# A nanobody on the strands and helix of ribosomal protein uL24

Let's begin with the surface our nanobody covers on uL24, a large ribosomal subunit protein from Verrucomicrobiota. It runs from a patch of strands and loops, with exposed hydrophobic side chains, onto a helix rich in lysine and arginine. The structures and shifts in binding we discuss all come from computation, with nothing measured.

Here is the target: MKKRGQKKCIVPLKKFPVKRGDEVIVISGSERGKKGKVLQVLREKSKVIVEGIRMMKKAVRPTQENPQGGIIEKEAPISISNVMIFSRWEERQKKKKSASTTEA

And the starting nanobody: DVQLVESGGGLVQPGGSLRLSCAASGDTSSIFAMGWYRQAPGKQRELVATIFVGGVTIYADSVKGRFTISRDNAKNTVYLQMNSLRPEDTAVYYCNAEIILNPDDSIDYWGQGTLVTVSS

Predicted starting complex, target first:
């Protein structure tokens, strides 16, 4: 009488390097070198939405709440591997001590 | 590989000004940030100023308002304008260039240093 049908979602326990509200700097891609605050973390996709970065035009469908719809500008998601917490990067700059020449 | 050549160091009186230059050559398109660090005798190397590819700048508190970092992207050259110099600014100044591979990994290149002496 043992049933096998329990559908329990396994919540991804992925530890994210960033949180909403963190100030981040983009380290690669077309937005490289830009700084902004994290508006949203998309944990399932390993992406973040950063204020003012990767602005895209998006068509908004008419809904009951917004029957006119329209086109808005929204930040598109970028990979978490393309950002770094700005304060961490800043601390790294302050801690650079080694003068070892990189071997050719 | 990236090579860095500093210039502009020398002897200057307190209250004077000096402009350091750091020219980068080689594989410069990957540089994320360039900056100046200094090391006085018997002290640890410390950050002076950094500018990264997006134009944001960072200054040490001890030089804020007196030093200005800028970058000429066409020449791959970074400048440090040092005004109101004080004897405590005496140090060897090193140029740094940073290439970021990912959030946890970077490669740093350093110049050989240029001496700045502030003394009457």
């Amino acid at each position: 009488m043992k049933k096998r049908g329990q559908k329990k979602c396994i919540v991804p326990l992925k530890k994210f390097p960033v949180k909403r509200g963190d100030e981040v700097i983009v380290i690669s891609g077309s937005e490289r070198g830009k700084k902004g605050k994290v508006l949203q973390v998309l944990r399932e996709k390993s992406k973040v939405i950063v204020e003012g970065i990767r602005m895209m035009k998006k068509a908004v469908r008419p809904t009951q709440e917004n029957p006119q719809g329209g086109i808005i500008e929204k930040e598109a998601p970028i990979s978490i591997s393309n950002v770094m917490i700005f304060s961490r990067w800043e601390e790294r700059q302050k801690k650079k001590k080694s003068a070892s020449t990189t071997e050719a | 590989d990236v090579q860095l050549v500093e210039s502009g160091g020398g002897l200057v009186q307190p209250g004077g000004s000096l402009r350091l230059s750091c020219a980068a050559s080689g594989d410069t398109s990957s540089i994320f940030a360039m900056g100046w660090y200094r090391q006085a005798p018997g002290k640890q190397r410390e950050l002076v100023a950094t500018i990264f590819v997006g134009g944001v700048t960072i200054y040490a508190d001890s030089v804020k308002g007196r030093f200005t970092i800028s970058r000429d992207n066409a020449k791959n050259t970074v400048y440090l304008q040092m005004n109101s110099l004080r004897p405590e600014d005496t140090a060897v100044y090193y140029c740094n260039a940073e290439i970021i591979l990912n959030p946890d990994d970077s490669i740093d290149y350093w110049g050989q240093g240029t001496l700045v002496t502030v003394s009457s």

We number sequentially along each chain, without an antibody scheme. At the outset, the binder's CDR1 and CDR2 loops cover the target's Ile25, Arg32 and Trp89, while CDR3 and the framework reach along the helix to Lys96. Every change is in the binder, and each variant is compared with the baseline, the best design so far.

## The tip of CDR3

Should the binder carry aspartate 105 to serine, its affinity is predicted to rise. The aspartate has no lasting contact, and the serine only grazes the target's Arg92. Binder Val56 also picks up target Phe86, but these contacts hardly explain the gain. Serine joins the baseline.

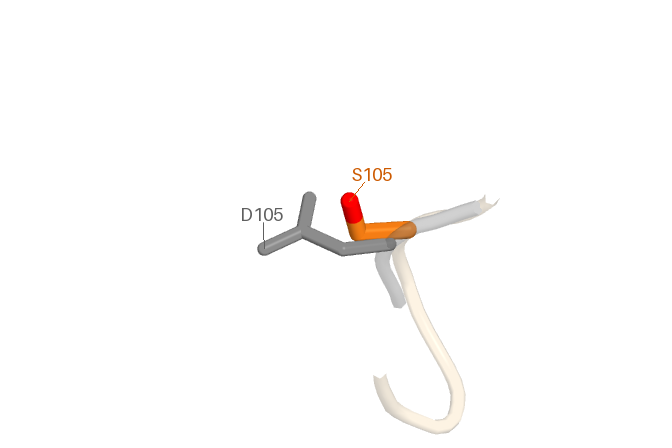
Aspartate 105 to serine, with old side chains gray, new ones orange and target residues blue, though none is near enough to draw here. Each close-up shows one of several predicted models, with close polar atoms joined by dashes; the description keeps to bonds found in a majority of the models.

Changing proline 103 to leucine and aspartate 104 to tyrosine boosts predicted affinity. Leucine keeps proline's contact with target Ile27, adds Ser81, and trades a backbone hydrogen bond to Arg92 for one to Lys15. Tyrosine pairs its backbone with target Leu13. Removing proline may let the loop settle differently, though we cannot divide the credit. We keep both.

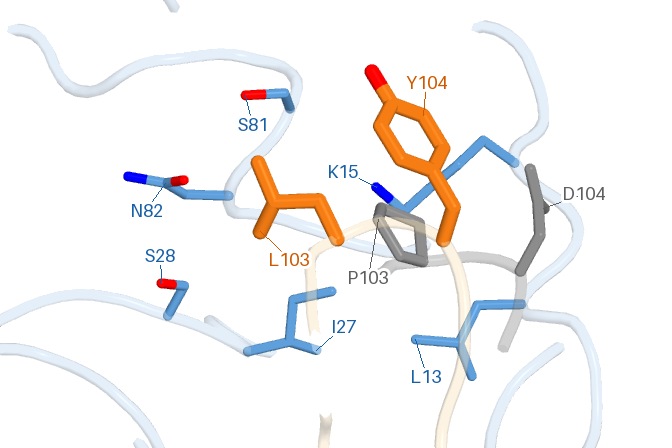
Proline 103 to leucine and aspartate 104 to tyrosine, with target Leu13, Lys15, Ile27 and Ser81.

## CDR1 and CDR2 around the target's Trp89

Following serine 30 to aspartate, phenylalanine 52 to valine and tyrosine 109 to phenylalanine, modelled binding is enhanced. Position 30 still skims target Arg32, and 109 loses Lys8. Valine gives up target Phe86 for Gly33, keeping Ile25 and Trp89. The pose shifts, and binder Thr50 and Ile58 meet Trp89, perhaps because the smaller residue makes room. All three changes carry forward.

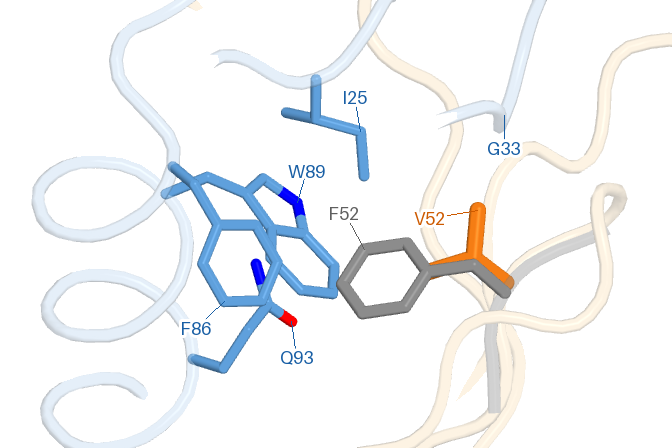
Phenylalanine 52 to valine, with target Ile25, Gly33, Phe86 and Trp89.

After phenylalanine 32 to tyrosine, expected affinity is about the same. The ring stays against target Val26, Ile27, Arg32, Gly33 and Trp89. Tyrosine gains a hydrogen bond to Val26's backbone but leaves Ile25, and binder Glu98 loses its bond to Trp89. These may cancel, and phenylalanine stays.

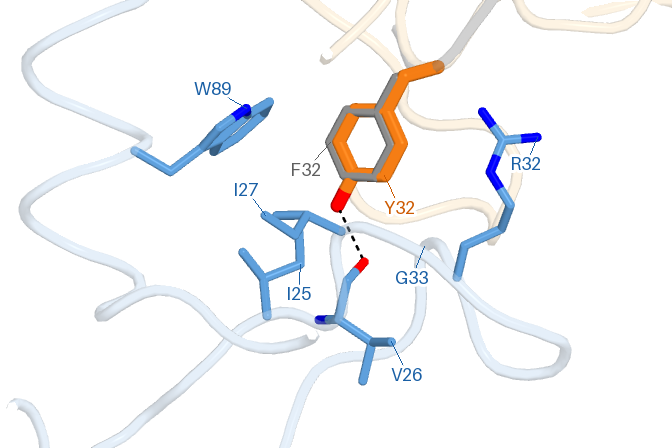
Phenylalanine 32 to tyrosine, among target Ile25, Val26, Ile27 and Trp89.

The variant combining phenylalanine 32 to tyrosine, valine 52 to phenylalanine and leucine 103 to proline is predicted to bind far worse. In a shifted pose, tyrosine retains only target Ile27 and Arg32, and position 52 loses Gly33. Proline forfeits leucine's current contacts with target Met84, Arg88 and Arg92. Since tyrosine alone is tolerated, suspicion falls on the reversions or the combination.

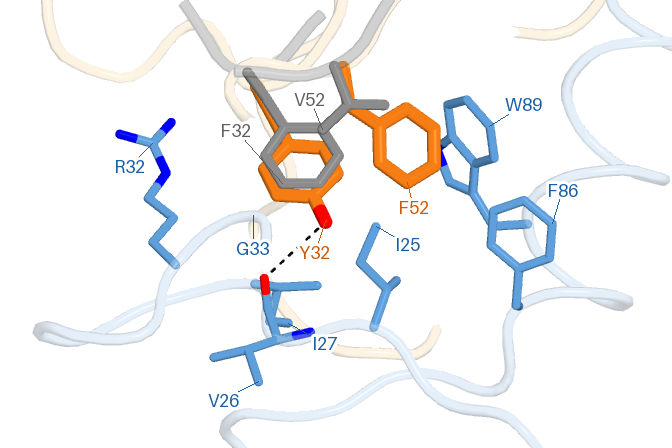
Phenylalanine 32 to tyrosine and valine 52 to phenylalanine, with target Ile25, Ile27, Arg32 and Trp89.

## The loops flanking the hydrophobic patch

Should the binder carry serine 105 to threonine, its computed affinity holds roughly steady. The pose moves and the faint touch on target Arg92 disappears, suggesting that it contributes little. We keep serine.

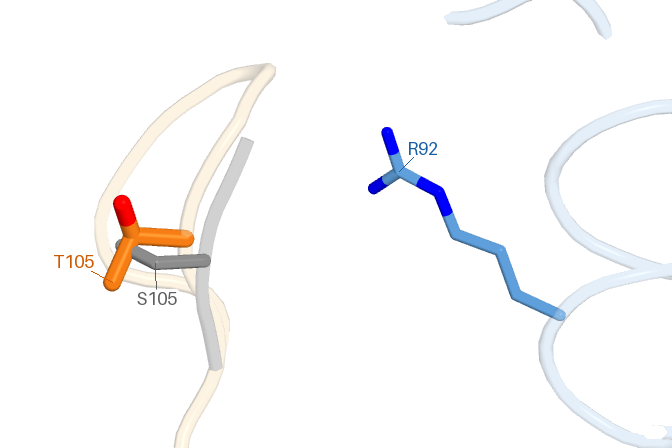
Serine 105 to threonine, near target Arg92.

Changing valine 52 to lysine and glycine 54 to alanine severely compromises predicted affinity. Lysine still reaches target Ile25 and Trp89 but loses Gly33, which alanine now presses against. Placing a charge among hydrophobic groups on a positively charged target is a plausible cost, although alanine could contribute. Neither is kept.

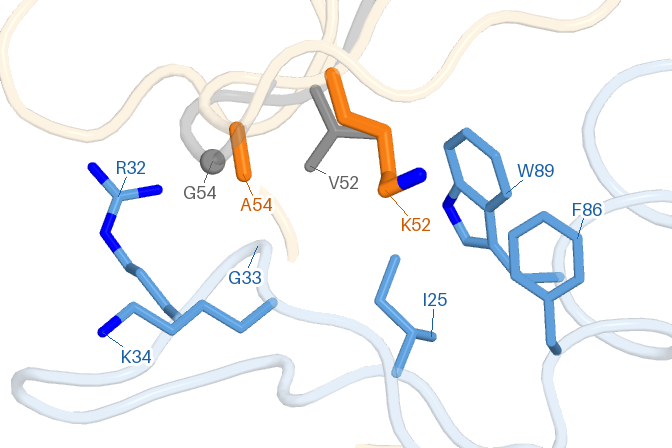
Valine 52 to lysine and glycine 54 to alanine, with target Ile25, Gly33 and Trp89.

Following glutamate 98 to tyrosine and leucine 103 to tryptophan, modelled binding is sharply reduced. In the baseline, glutamate hydrogen-bonds to target Trp89 and Gln93, and leucine rests against Ile27 and Met84. The variant cannot be placed reliably, so we have no new contacts to read. Either ring might crowd the interface, and we drop both.

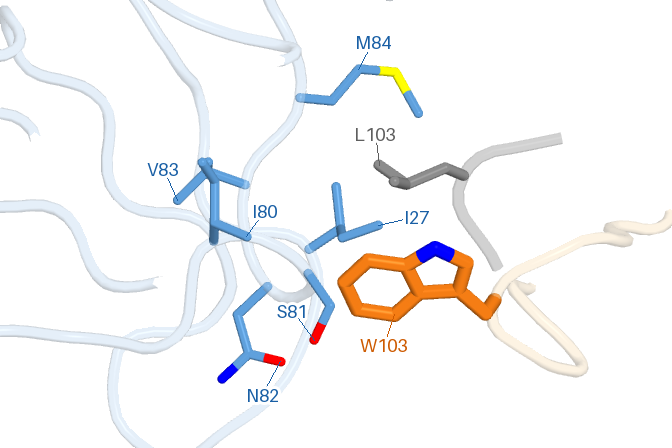
Leucine 103 to tryptophan, overlaid on the baseline pose near target Ile27, Ser81 and Met84.

After phenylalanine 32 to proline and glycine 54 to tyrosine, expected affinity is much lower. Of the ring's broad footprint, proline retains only target Arg32, and binder Ile31 loses its backbone bond to that arginine. Tyrosine spreads over target Arg32, Gly33 and Lys34, and new salt bridges appear, apparently without compensating. The missing ring is a likely cause, though not isolated. The baseline stands.

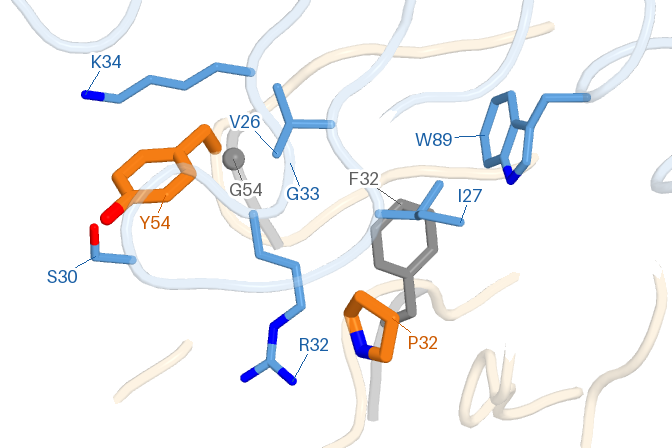
Phenylalanine 32 to proline and glycine 54 to tyrosine, with target Ile27, Arg32, Gly33 and Trp89.

## Along the target's helix

The asparagine 96 to methionine variant is predicted to bind about equally. A hydrogen bond to target Lys96 becomes a nonpolar contact, while binder Ser106 supplies a new bond to it. Lysine offers both a hydrocarbon stem and a charged tip, which may explain the tolerance. Asparagine stays.

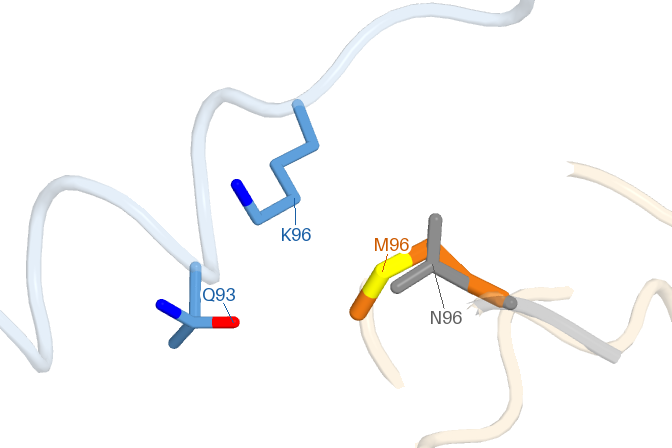
Asparagine 96 to methionine, beside target Gln93 and Lys96.

Should the binder carry isoleucine 58 to methionine, its modelled affinity scarcely moves. The side chain leaves target Phe86 and Trp89, keeps Glu90 and Gln93, and reaches Lys94. That looks like an even trade along the helix, and we retain isoleucine.

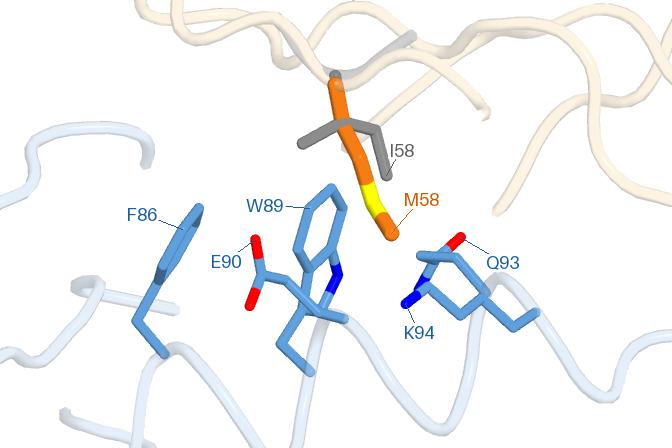
Isoleucine 58 to methionine, with target Phe86, Trp89, Glu90, Gln93 and Lys94.

## The rim and the hydrophobic patch

Changing aspartate 30 to serine, leucine 103 to arginine and serine 105 to tyrosine leaves predicted affinity essentially intact. Serine 30 makes a backbone hydrogen bond to target Arg32, arginine swaps leucine's contacts for Ser81, and tyrosine finds no stable partner. Binder Ser106 now bonds to target Arg92, possibly offsetting the losses. Leucine seems replaceable in this company, but the baseline stays.

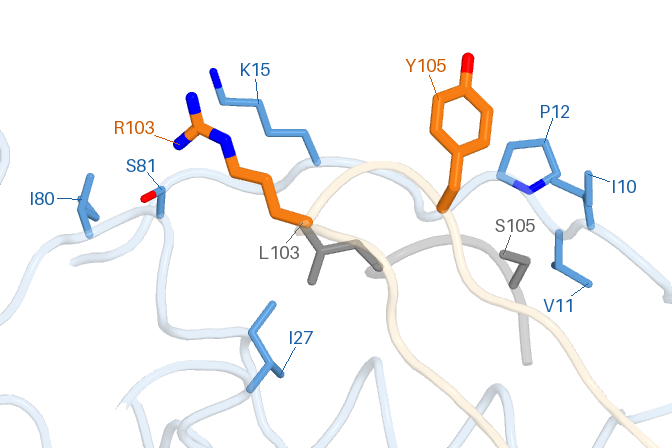
Leucine 103 to arginine and serine 105 to tyrosine, with target Lys15, Ile27 and Ser81.

Following valine 52 to alanine and phenylalanine 109 to asparagine, computed binding is about unaltered. Alanine loses target Ile25 and Gly33 but holds Trp89, and neither residue at 109 engages the target. A small side chain appears sufficient at 52. We adopt neither change.

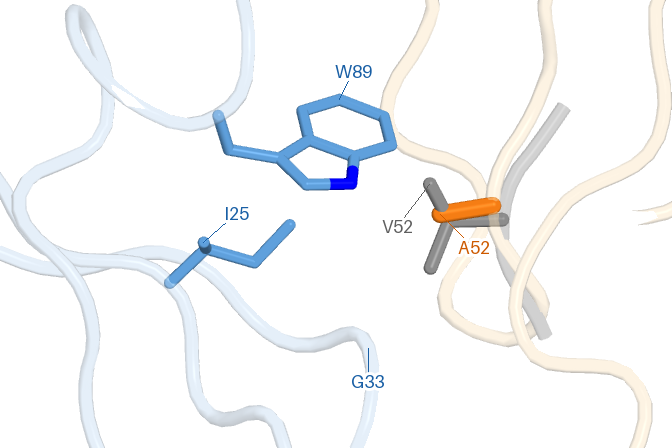
Valine 52 to alanine, with target Ile25, Gly33 and Trp89.

After aspartate 30 to glutamate, phenylalanine 32 to tyrosine and phenylalanine 109 to tyrosine, expected affinity is much the same. Glutamate bonds to target Arg32 through the backbone, and 109 remains free. Tyrosine 32 repeats its trade, gaining the bond to target Val26 as binder Glu98 loses Trp89. Nothing carries forward.

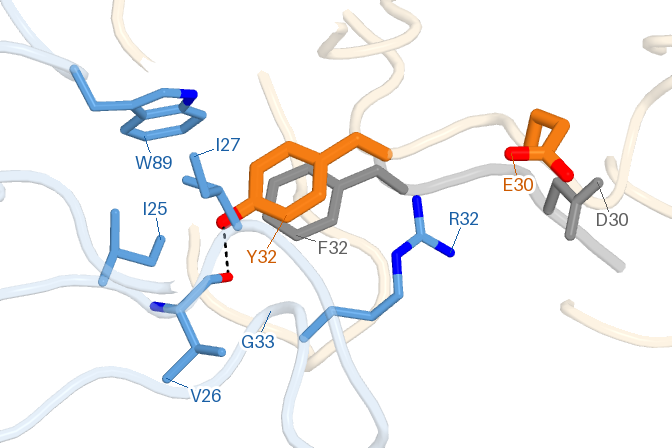
Phenylalanine 32 to tyrosine and aspartate 30 to glutamate, with target Val26, Arg32 and Trp89.

The variant with glycine 54 to serine and phenylalanine 109 to lysine should, by prediction, bind about as well. Where glycine only brushes target Gly33, serine hydrogen-bonds to its backbone, but binder Val53 loses target Arg32. Lysine makes no lasting contact. The baseline stands, and the tolerance at 54 strengthens our suspicion of the earlier lysine at 52.

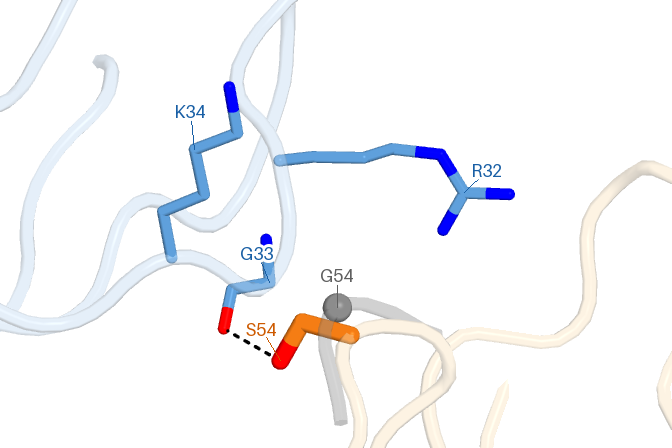
Glycine 54 to serine, beside target Arg32, Gly33 and Lys34.

Should the binder carry isoleucine 31 to valine, its predicted affinity stays about level. Both residues bond to target Arg32 through the backbone, so trimming the side chain presumably costs little. Isoleucine remains.

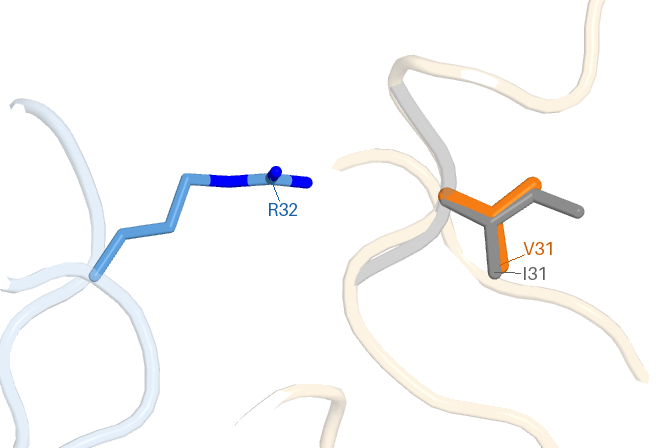
Isoleucine 31 to valine, next to target Arg32.

Changing valine 52 to methionine largely spares modelled affinity. Methionine keeps valine's partners and adds target Phe86, while binder Phe32 loses target Val26. A flexible, nonpolar chain seems to fit without advantage, so valine stays.

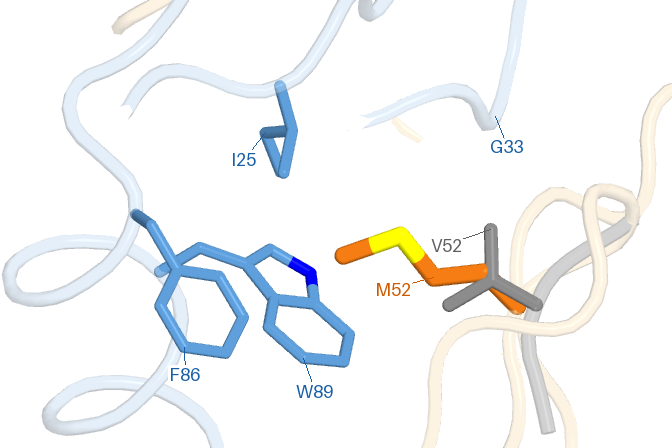
Valine 52 to methionine, with target Ile25, Gly33, Phe86 and Trp89.

Following valine 52 to phenylalanine, tyrosine 104 to aspartate and phenylalanine 109 to tyrosine, predicted binding is reduced. Phenylalanine exchanges target Gly33 for Phe86, the pose shifts, and binder Thr50 and Ile58 lose Trp89. Position 104 goes from brushing target Arg88 and Arg92 to a backbone bond with Leu13, and 109 grazes Lys7. A rigid ring at 52 may hold its neighbors away, though it is never tested alone. We keep the baseline.

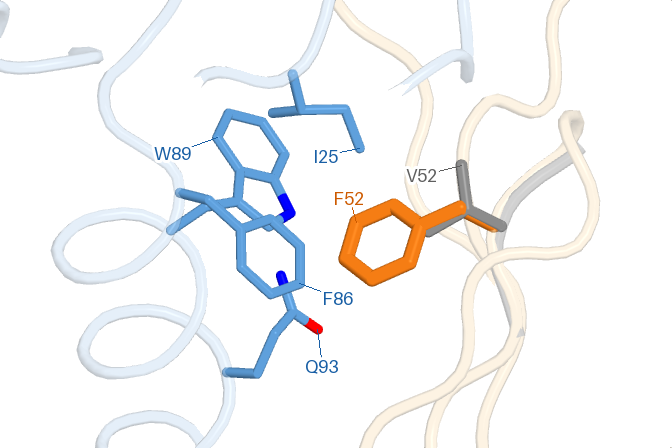
Valine 52 to phenylalanine, with target Ile25, Phe86, Trp89 and Gln93.

## The whole interface

The best design adds Asp30, Val52, Leu103, Tyr104, Ser105 and Phe109 to the starting nanobody. It is predicted to bind far better than the start, with moderate confidence in its modelled interface.

Here is its sequence: DVQLVESGGGLVQPGGSLRLSCAASGDTSDIFAMGWYRQAPGKQRELVATIVVGGVTIYADSVKGRFTISRDNAKNTVYLQMNSLRPEDTAVYYCNAEIILNLYSSIDFWGQGTLVTVSS

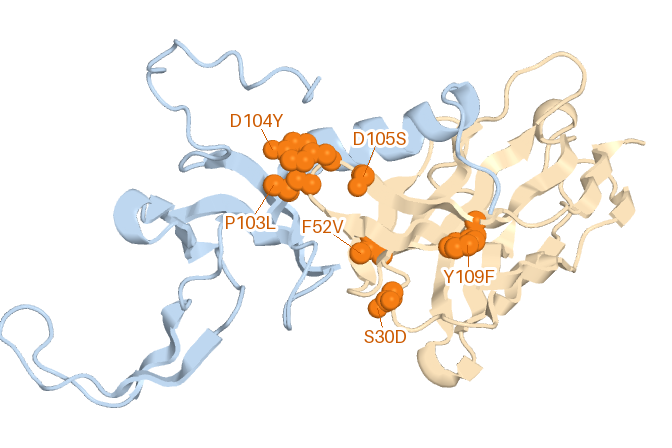
The final complex, with the target pale blue, the binder pale orange and the changed side chains as orange spheres.

So what does this target want? The predictions favor covering its patch around Ile25, Ile27 and Trp89 with an aromatic ring at binder position 32, a small or flexible nonpolar residue at 52, and an aliphatic one at 58. In CDR3, they favor leucine at 103 with tyrosine at 104, and serine over aspartate at 105. Along the helix, the best design keeps binder Glu98 bonded to target Trp89 and Gln93, and binder Asp108 paired with target Lys96. Binder positions 30, 31, 96 and 109 look permissive.

The predictions disfavor lysine or phenylalanine at 52, proline at 32 or 103, tyrosine at 54, and large rings at 98 and 103 together. Each of those warnings comes from combined changes, so hold the individual blame loosely.